Designing a nanobody against zebrafish NUDT18

The target is the 8-oxo-dGDP phosphatase NUDT18 from Danio rerio.

Target sequence: MDSQSSILEENLEKILRGEGLEFDSVAEQVDPVTLRKNVCYIVGAVIFNSKEEVLMVQEAKRECYGRWYLPAGRMEECESILEALQREVREEAGIDCQPITLLLVQEQGPRWVRFIFLAEETGGSLKTTAEADDESLQAHWWDRKSPLPLRAHDILSLIDAGLKYRRNPWFPVTQPVDFPCHVVCQRLFLTFISSRADADDRLWLLMSNNNTSHHPRLPIVVSFRTYISKAVSKLIEDCMPSSYISVHIRGILGVQHNGRIPGKTDGICFNTLVLLENTEEGAEIGSPPSLETDCYRWQEVTNQGLKAKIIERIKDGSVLPFQSL

Starting nanobody, numbered sequentially rather than by an antibody scheme: AVQLQASGGGFVQPGGSLRLSCAASGRTFSSYAMGWFRQAPGKEREFVSAISGSGGSTYYADSVKGRFTISRDNSKNTVYLQMNSLRAEDTATYYCAAGSLPDWFSEYWDELTSYDYWGQGTQVTVSS

The two are predicted to dock like this:
């Protein structure tokens, strides 16, 4: 195994484990994003007690006064995503928590991203009405059955996802990792699987042709002016213009963020698993789609262990869910 | 792209009324939430009011509640701000804005970053 192949395989393994890679550079010149000026990140927590009751907070804001929701709020300057979660849970519910895993990432274009976590109580005590403030009126454990006036019903599916994950995890623990990023972008684990009746599946990854790097890199697409899903589709249209290619964003393998320097490290890199399918009837199934640019190339994954891991993640959907609203 | 044209500003005495309009061009007006923001000289741009794409939800800054009413007419691709009982502190340039916001983001309707498209503004001056 030569040193370039070993480096690539090691990097792919890191991404599959939910670890990060050093963020090199983007293919285009893009100004850094700035928290609360052109991006806003929200954290939310699903926390259960031993009775599988979920932690809820009673809203203090005039628009939703007295209604109940998950502990949730906006990330502040100079915070990591995990720090923001722990701060919001403490402020709104009085509870110390330890994040277990992301359950869902939601987006509304590159400006709004919400991170929902499964977490566990590690200390503190429930906020009472005597401690009511502008953040919340109080906190309670909810049995998920008794009538409760909810701020919004979107949290019901989040609570259900948390309960399901707690009982039977269907994707590896995935938490944000501490790597700086200046834009909202995706590193693409963009795959094509070719199947033949008389042989094992072959797996191909799209790789970037970057003359300034001596080892292969995964493509990076910037989401600054559009939804994450549309940024992927635009890359496909630019380099594989065919009406018969379908793009399936399977989910997120990892999240990289560092927020330490406002206006410089307020970005997020998502390591995104994507599957391409050729839907043309009668299409040759042994080859990935043709590329109409020299900016990218297809690289076959020949390491059998690594190939099996990647294919399993794709076929079983064993990835952190991602939702574009 | 959506282009927004705000109009209806002018000079009015305290206690008077004005109606601002914001006409949108482009596709899918009904899929956008619409907002009004204002900026007085030397101050930061501040939230005034917002309305959902369907018109079913409206939001107001505390300083204008009960005096201002936001509405929309999706058949005319226009959002309105009816301003009653005007005060000197309402003097500002008023900007309309459009953004794709899901209703569950309700507490973020007052954020500048919630809106992707902005009009040029219309001046409102309240003085005796």
């Amino acid at each position: 195994m030569d040193s370039q192949s070993s480096i690539l395989e090691e990097n792919l393994e890191k991404i599959l484990r939910g670890e990060g890679l050093e963020f090199d550079s983007v293919a285009e010149q893009v100004d850094p994003v700035t928290l609360r000026k052109n991006v806003c990140y929200i954290v939310g927590a699903v926390i259960f007690n031993s009775k599988e009751e979920v932690l809820m907070v009673q809203e203090a804001k005039r628009e939703c006064y007295g209604r109940w929701y998950l502990p949730a709020g906006r990330m502040e300057e100079c915070e990591s995503i995990l720090e923001a979660l722990q701060r919001e849970v403490r402020e709104e519910a009085g509870i110390d928590c330890q994040p277990i895993t992301l359950l869902l990432v939601q987006e509304q274009g590159p400006r709004w991203v919400r991170f929902i976590f499964l977490a566990e109580e590690t200390g503190g005590s429930l906020k009472t009405t005597a401690e009511a403030d502008d953040e919340s009126l109080q906190a309670h454990w909810w049995d998920r059955k008794s009538p409760l006036p909810l701020r919004a019903h979107d949290i019901l599916s989040l609570i259900d996802a948390g309960l399901k994950y707690r009982r039977n995890p269907w994707f590896p623990v995935t938490q944000p990792v501490d790597f700086p990023c200046h834009v909202v972008c995706q590193r693409l684990f963009l795959t094509f699987i070719s199947s033949r009746a008389d042989a094992d599946d072959r797996l191909w990854l799209l790789m970037s042709n970057n003359n300034t790097s001596h080892h292969p890199r995964l493509p990076i697409v910037v989401s600054f002016r559009t939804y994450i899903s549309k940024a992927v589709s635009k890359l496909i249209e630019d380099c594989m213009p065919s009406s018969y290619i379908s793009v399936h964003i399977r989910g997120i393998l990892g999240v990289q963020h560092n927020g330490r320097i406002p206006g410089k490290t307020d970005g997020i890199c998502f390591n995104t698993l994507v599957l391409l399918e050729n839907t043309e009837e009668g299409a040759e199934i042994g080859s990935p789609p043709s590329l109409e640019t020299d900016c990218y190339r297809w690289q076959e994954v020949t390491n059998q262990g690594l190939k099996a891991k990647i294919i399993e993640r794709i076929k079983d959907g064993s990835v952190l869910p991602f939702q574009s609203l | 792209a959506v282009q927004l044209q705000a109009s209806g500003g002018g000079f009015v005495q305290p206690g008077g009324s004005l109606r601002l309009s914001c006409a949108a061009s482009g596709r899918t007006f009904s899929s956008y939430a619409m907002g009004w923001f204002r900026q007085a000289p030397g101050k930061e741009r501040e939230f005034v009011s917002a309305i959902s794409g369907s018109g079913g939800s409206t939001y107001y800054a505390d300083s204008v509640k009960g005096r201002f009413t936001i509405s929309r007419d999706n058949s005319k691709n226009t959002v309105y701000l009816q301003m009653n009982s005007l005060r000197a502190e309402d003097t500002a340039t008023y900007y309309c804005a459009a953004g794709s916001l899901p209703d569950w983001f309700s507490e973020y309707w007052d954020e500048l970053t919630s809106y992707d498209y902005w009009g040029q503004g219309t001046q409102v001056t309240v003085s005796s």

Every structure and binding outcome here comes from a prediction, not a measurement.

1. What does W104Q/T113N do in the nanobody's third binding loop, CDR3? Prediction: the pair is neutral, faring as poorly as the start. It trades a large aromatic ring and a small branched side chain for polar amides. Neither design settles into a reliable pose, so there are no contacts to compare, and the start remains the running best.

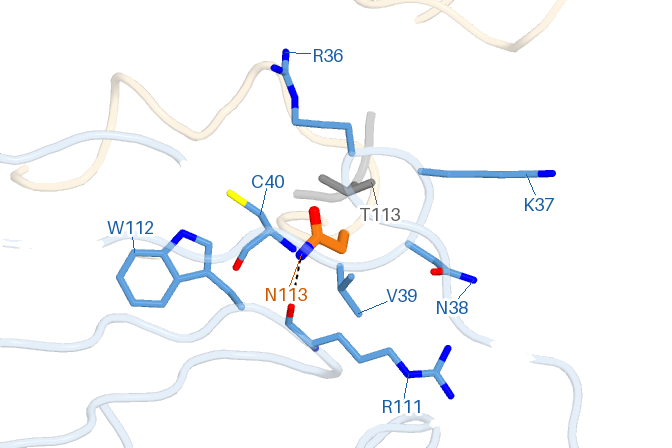
T113N near target Arg36 to Cys40, Arg111 and Trp112, with the old side chain in gray, the new one in orange and target residues in blue. In every panel, a dashed line is a polar contact in that particular model; a bond that most other predictions lack is treated as absent in the text.

2. How does E111Y/S114L, also in CDR3, fare? Prediction: this pair is neutral too. An acid and a small polar residue give way to larger, more hydrophobic ones, but the model still cannot place the nanobody with confidence. Neither replacement is kept.

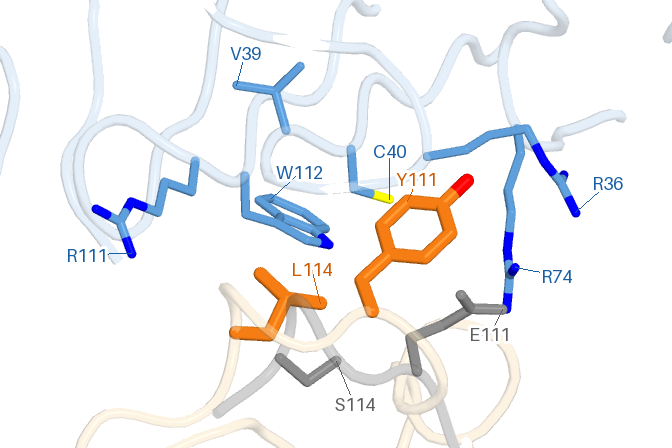
E111Y/S114L, with target residues including Cys40, Arg74, Arg111 and Trp112.

3. What about F105L/S106Y, in the middle of the loop? Prediction: the pair is beneficial and gives a new running best. A credible pose appears, with binder Leu105 against target Trp112 and binder Tyr106 against target Glu63 and Cys64. Leucine is a natural partner for an indole ring, and tyrosine offers a broad packing surface. Either replacement, or both, could account for the gain.

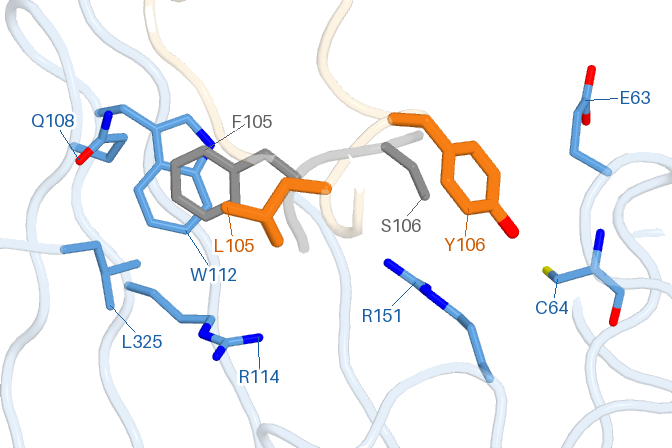
F105L/S106Y, with target residues including Glu63, Cys64 and Trp112.

4. What happens with W104F/T113W? Prediction: the design comes out behind and is dropped. In the running best, binder Trp104 makes a backbone hydrogen bond to target Arg151 and lies against Ala152, Asp154 and Leu325, while binder Thr113 rests on target Asn38, Val39 and Cys40. After the replacements, the pose becomes uncertain. Phenylalanine may fill too little space at 104, or tryptophan too much at 113.

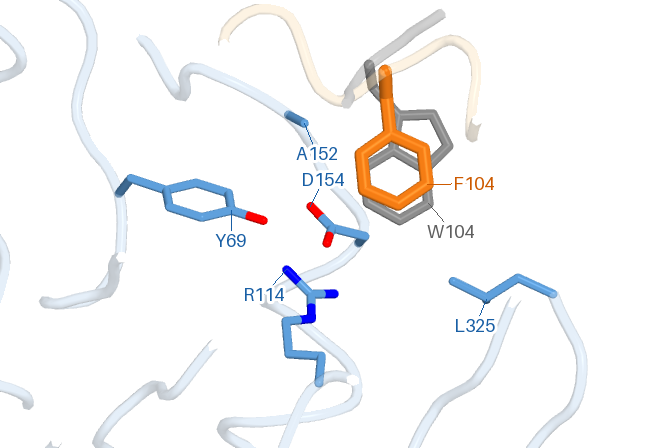
W104F beside target Tyr69, Arg114, Ala152, Asp154 and Leu325.

5. How does S100R/Y106S/T113I, spread along CDR3, compare? Prediction: it is neutral, and the running best stands. Binder Arg100 keeps serine's backbone hydrogen bond to target Gln108, loses the other hydrogen bond to it, and reaches target Leu325. Binder positions 106 and 59 (a CDR2 tyrosine) both let go of target Glu63. Binder Ile113 leaves the target's Asn38 to Cys40 stretch and only grazes Gln108, Arg111 and Trp112. The contacts do not explain why these losses cost so little.

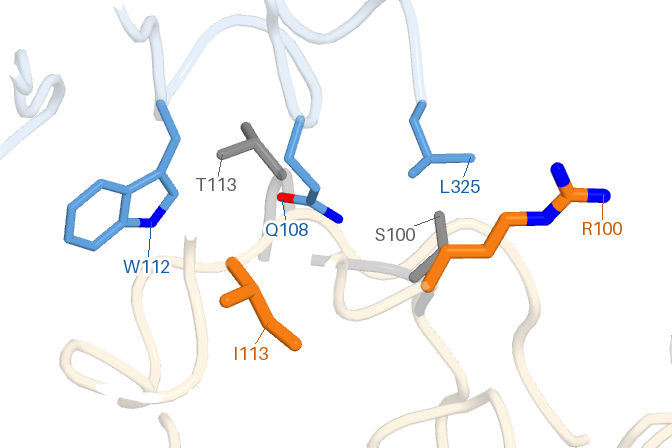
S100R/T113I near target Gln108, Trp112 and Leu325, with the old binder laid onto the new pose.

6. What does L112N/Y115M do toward the end of the loop? Prediction: it is deleterious and is not kept. Binder Leu112 only brushes target Lys37, and binder Tyr115 has no lasting partner on the target, yet replacing them leaves no dependable pose. One possibility is that they support the shape of the loop itself.

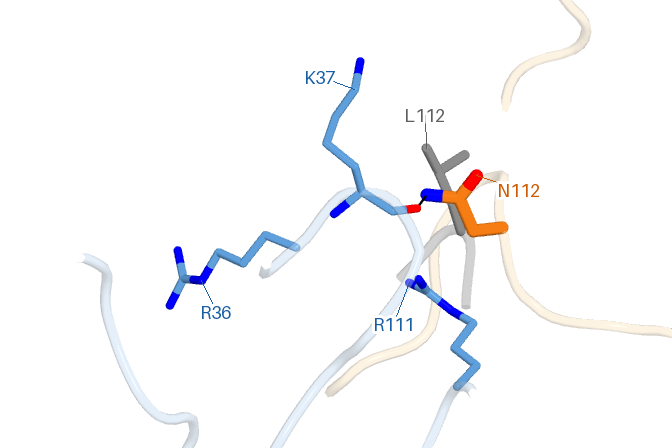
L112N near target Arg36, Lys37 and Arg111.

7. Where does Y106S/D110E land? Prediction: about level with the running best, which stays. Beforehand, binder Tyr106 lies against target Glu63 and Cys64, and binder Asp110 forms a salt bridge with target Arg74. Glutamate preserves the charge on a longer side chain, but the new pose is too uncertain to show whether that bridge survives.

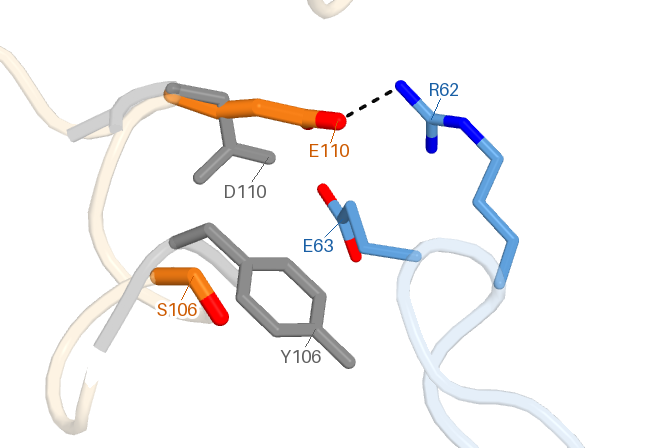
Y106S/D110E near target Arg62 and Glu63, with the old binder laid onto the new pose.

8. What comes of S100L/Y106S? Prediction: the design comes out far ahead and becomes the running best. Binder Leu100 retains the backbone hydrogen bond to target Gln108 and swaps serine's other hydrogen bond for packing on that residue. The restored binder Ser106 just skims target Arg151. Elsewhere, binder Asp116 gains a salt bridge with target Arg111, while binder Asp103 comes close to the like-charged target Asp154. Y106S has already appeared in two neutral trials, which suggests that position 100 matters, though neither replacement is tested alone.

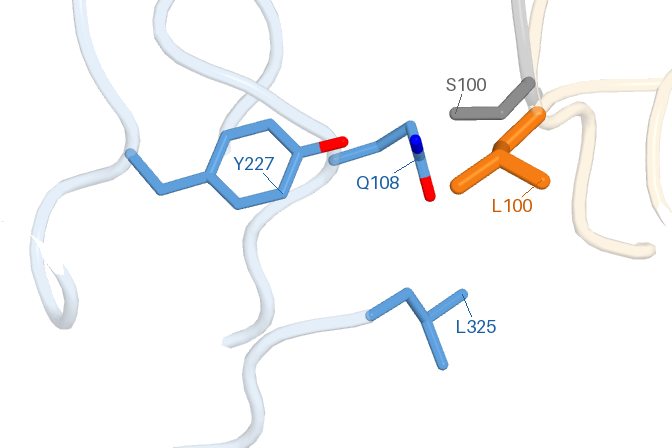
S100L beside target Gln108, Tyr227 and Leu325.

9. What is the effect of L100R/L105I/L112Q? Prediction: the set is neutral and is not carried forward. Binder Arg100 makes only glancing contact with target Gln108, Tyr227 and Leu325. Binder Ile105 sits against target Gln108 and Trp112 just as leucine does, and binder position 112 has no steady contact either way. Other shifts may balance out: binder Asp103 gains a backbone hydrogen bond to target Arg151, while binder Tyr59 leaves target Glu63.

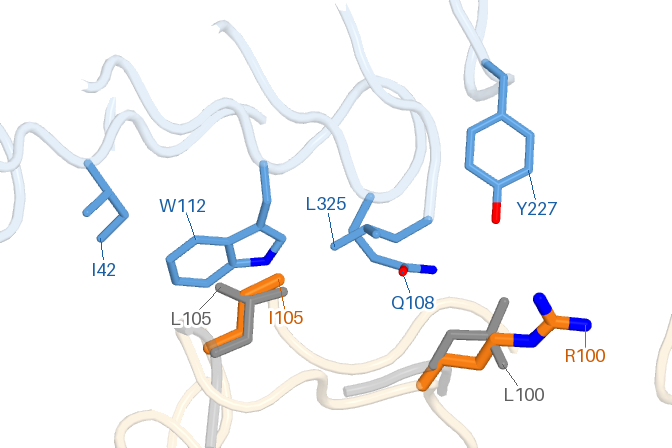
L100R/L105I, with target Ile42, Gln108, Trp112, Tyr227 and Leu325.

10. What does L100R do alone? Prediction: it is neutral, so Leu100 stays. The packing and backbone hydrogen bond to target Gln108 dwindle to a light touch, so neither seems essential. Perhaps arginine's long aliphatic stem can stand in for leucine. This design differs from that of trial 5 only in having Thr113 instead of isoleucine, yet it matches a much better running best, implying that threonine is preferred in this setting.

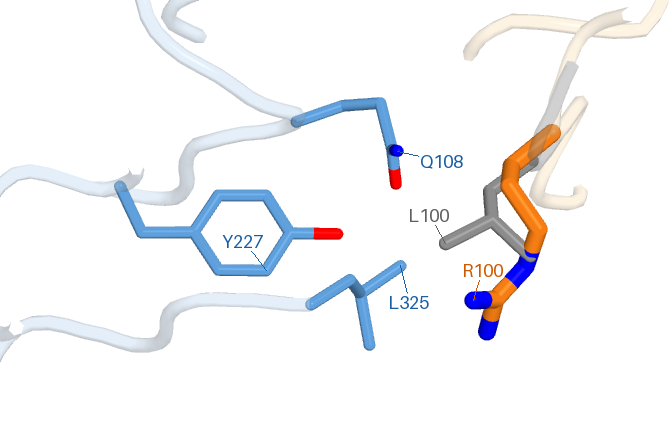
L100R beside target Gln108, Tyr227 and Leu325.

11. How does L100S/T113I fare? Prediction: the calculation slightly disfavors it, and the running best holds. Binder Ser100 scarcely reaches target Gln108. Binder Thr113 rests on target Cys40 and Arg111 and makes a backbone hydrogen bond to Trp112, whereas isoleucine spreads over target Lys37 to Cys40 and Trp112 without that bond. Lost packing at 100 or the lost hydrogen bonds may outweigh the wider footprint.

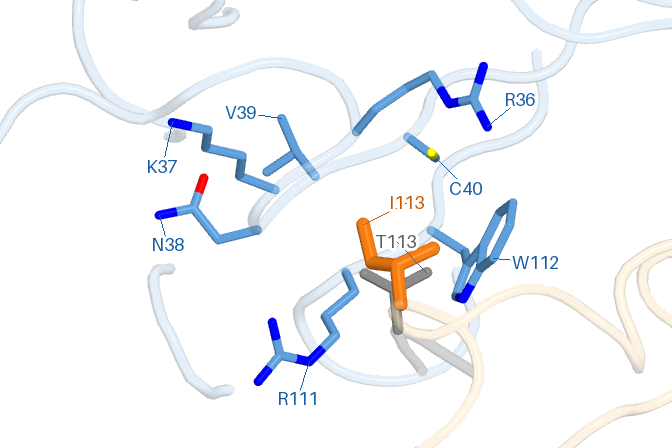
T113I among target Arg36 to Cys40, Arg111 and Trp112.

12. What about L105I/T113I/S114A? Prediction: the combination is beneficial and becomes the running best. Binder Ile113 now lies along target Arg36 to Cys40, Arg111 and Trp112, and keeps the backbone hydrogen bond to Trp112. Binder Ile105 preserves the packing on target Gln108 and Trp112, and binder Ala114, like serine, only brushes that tryptophan. Binder Asp103 also gains a backbone hydrogen bond to target Arg151, and binder Glu107 moves away from the like-charged target Glu59. Wider packing with the backbone bond intact is a plausible explanation, but earlier designs with Ile113 gain nothing, so any benefit from it probably depends on the accompanying replacements.

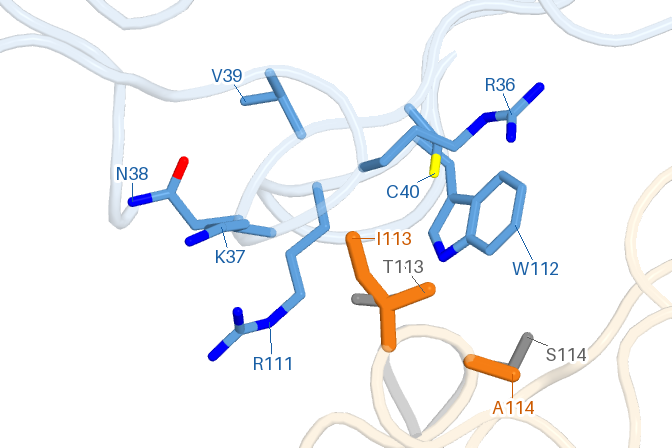
T113I/S114A among target Arg36 to Cys40, Arg111 and Trp112.

13. What happens with L100T/W104Q/I105F? Prediction: the design comes out behind and is set aside. Binder Trp104 covers a broad patch of the target's strands: Ile42, Gln106 to Gln108 and Trp112 to Arg114. In the shifted pose, glutamine instead meets target Arg114, Asp154 and Leu325, while binder Phe105 takes over part of the patch. Binder Thr100 hardly reaches target Gln108, and binder Asp103 loses its bond to target Arg151. Losing the large indole is a likely cause, though the three replacements cannot be separated.

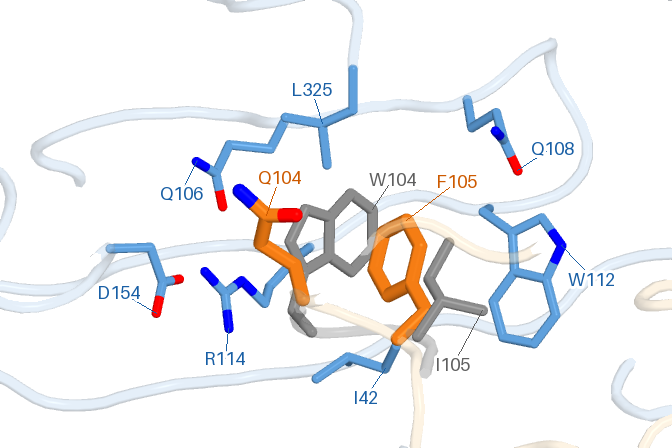
W104Q/I105F, with target residues including Ile42, Gln108, Trp112 and Arg114.

14. What does A114L do? Prediction: the calculation disfavors it, so Ala114 stays. Where alanine only skims target Trp112, leucine packs against it and adds a backbone hydrogen bond to target Arg111. The pose shifts, however. Binder Leu100 and Trp104 gain backbone hydrogen bonds, but binder Pro102 leaves target Gln108, and binder Asp103 loses its hold on target Arg151 and Ala152. The extra bulk seems to buy local contact at the expense of the loop's overall fit.

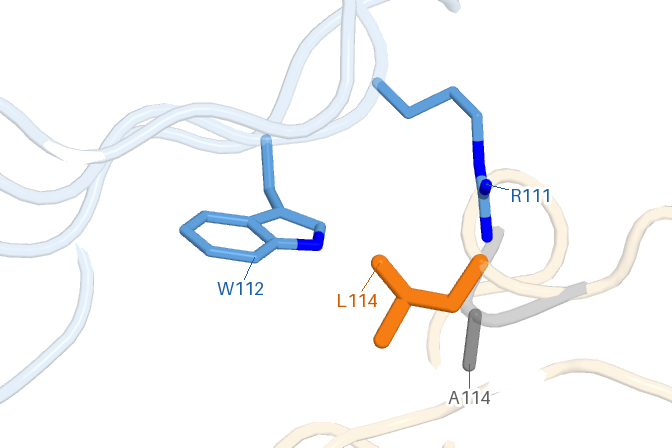
A114L beside target Arg111 and Trp112.

The best design overall comes from trial 12 and differs from the start by S100L/F105I/T113I/S114A. It comes out far ahead of the start in the prediction, although confidence in its modelled interface is only moderate.

Final sequence: AVQLQASGGGFVQPGGSLRLSCAASGRTFSSYAMGWFRQAPGKEREFVSAISGSGGSTYYADSVKGRFTISRDNSKNTVYLQMNSLRAEDTATYYCAAGLLPDWISEYWDELIAYDYWGQGTQVTVSS

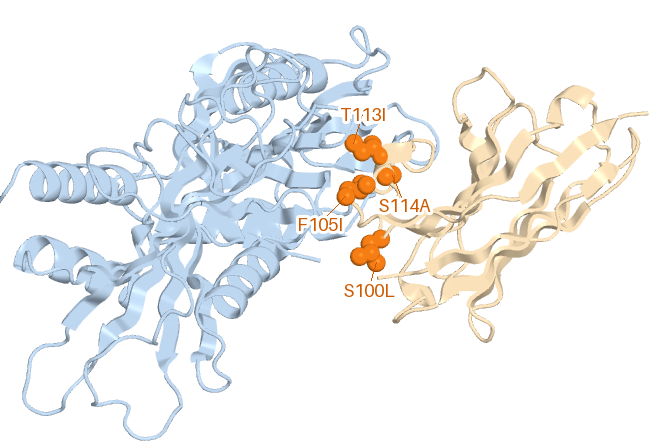
The whole final complex, with the target in pale blue, the binder in pale orange and side chains that differ from the start as orange spheres.

What this target wants, according to the predictions, is a CDR3 that lays aromatic and aliphatic side chains across its strands around Ile42, Gln108 and Trp112. On the binder, they favor tryptophan at 104, leucine or isoleucine at 105, and a long side chain at 100, where leucine and arginine do about equally well. Ile113 is favored in the company of Ile105 and a small Ala114, with its backbone hydrogen bond intact.

Binder Pro102 and Tyr108 extend the packing, and binder Tyr59 and Trp109 rest on target Glu63. Binder Glu107, Glu111 and Asp116 pair with target Arg151, Arg74 and Arg111, respectively, which suggests that acids suit these positions, though none is tested alone.

The predictions argue against leucine's bulk at binder position 114. They also disfavor the combinations that remove Trp104 from a docked design or replace Leu112 and Tyr115 together. Added contacts at one position are a poor guide unless the rest of the loop keeps its fit.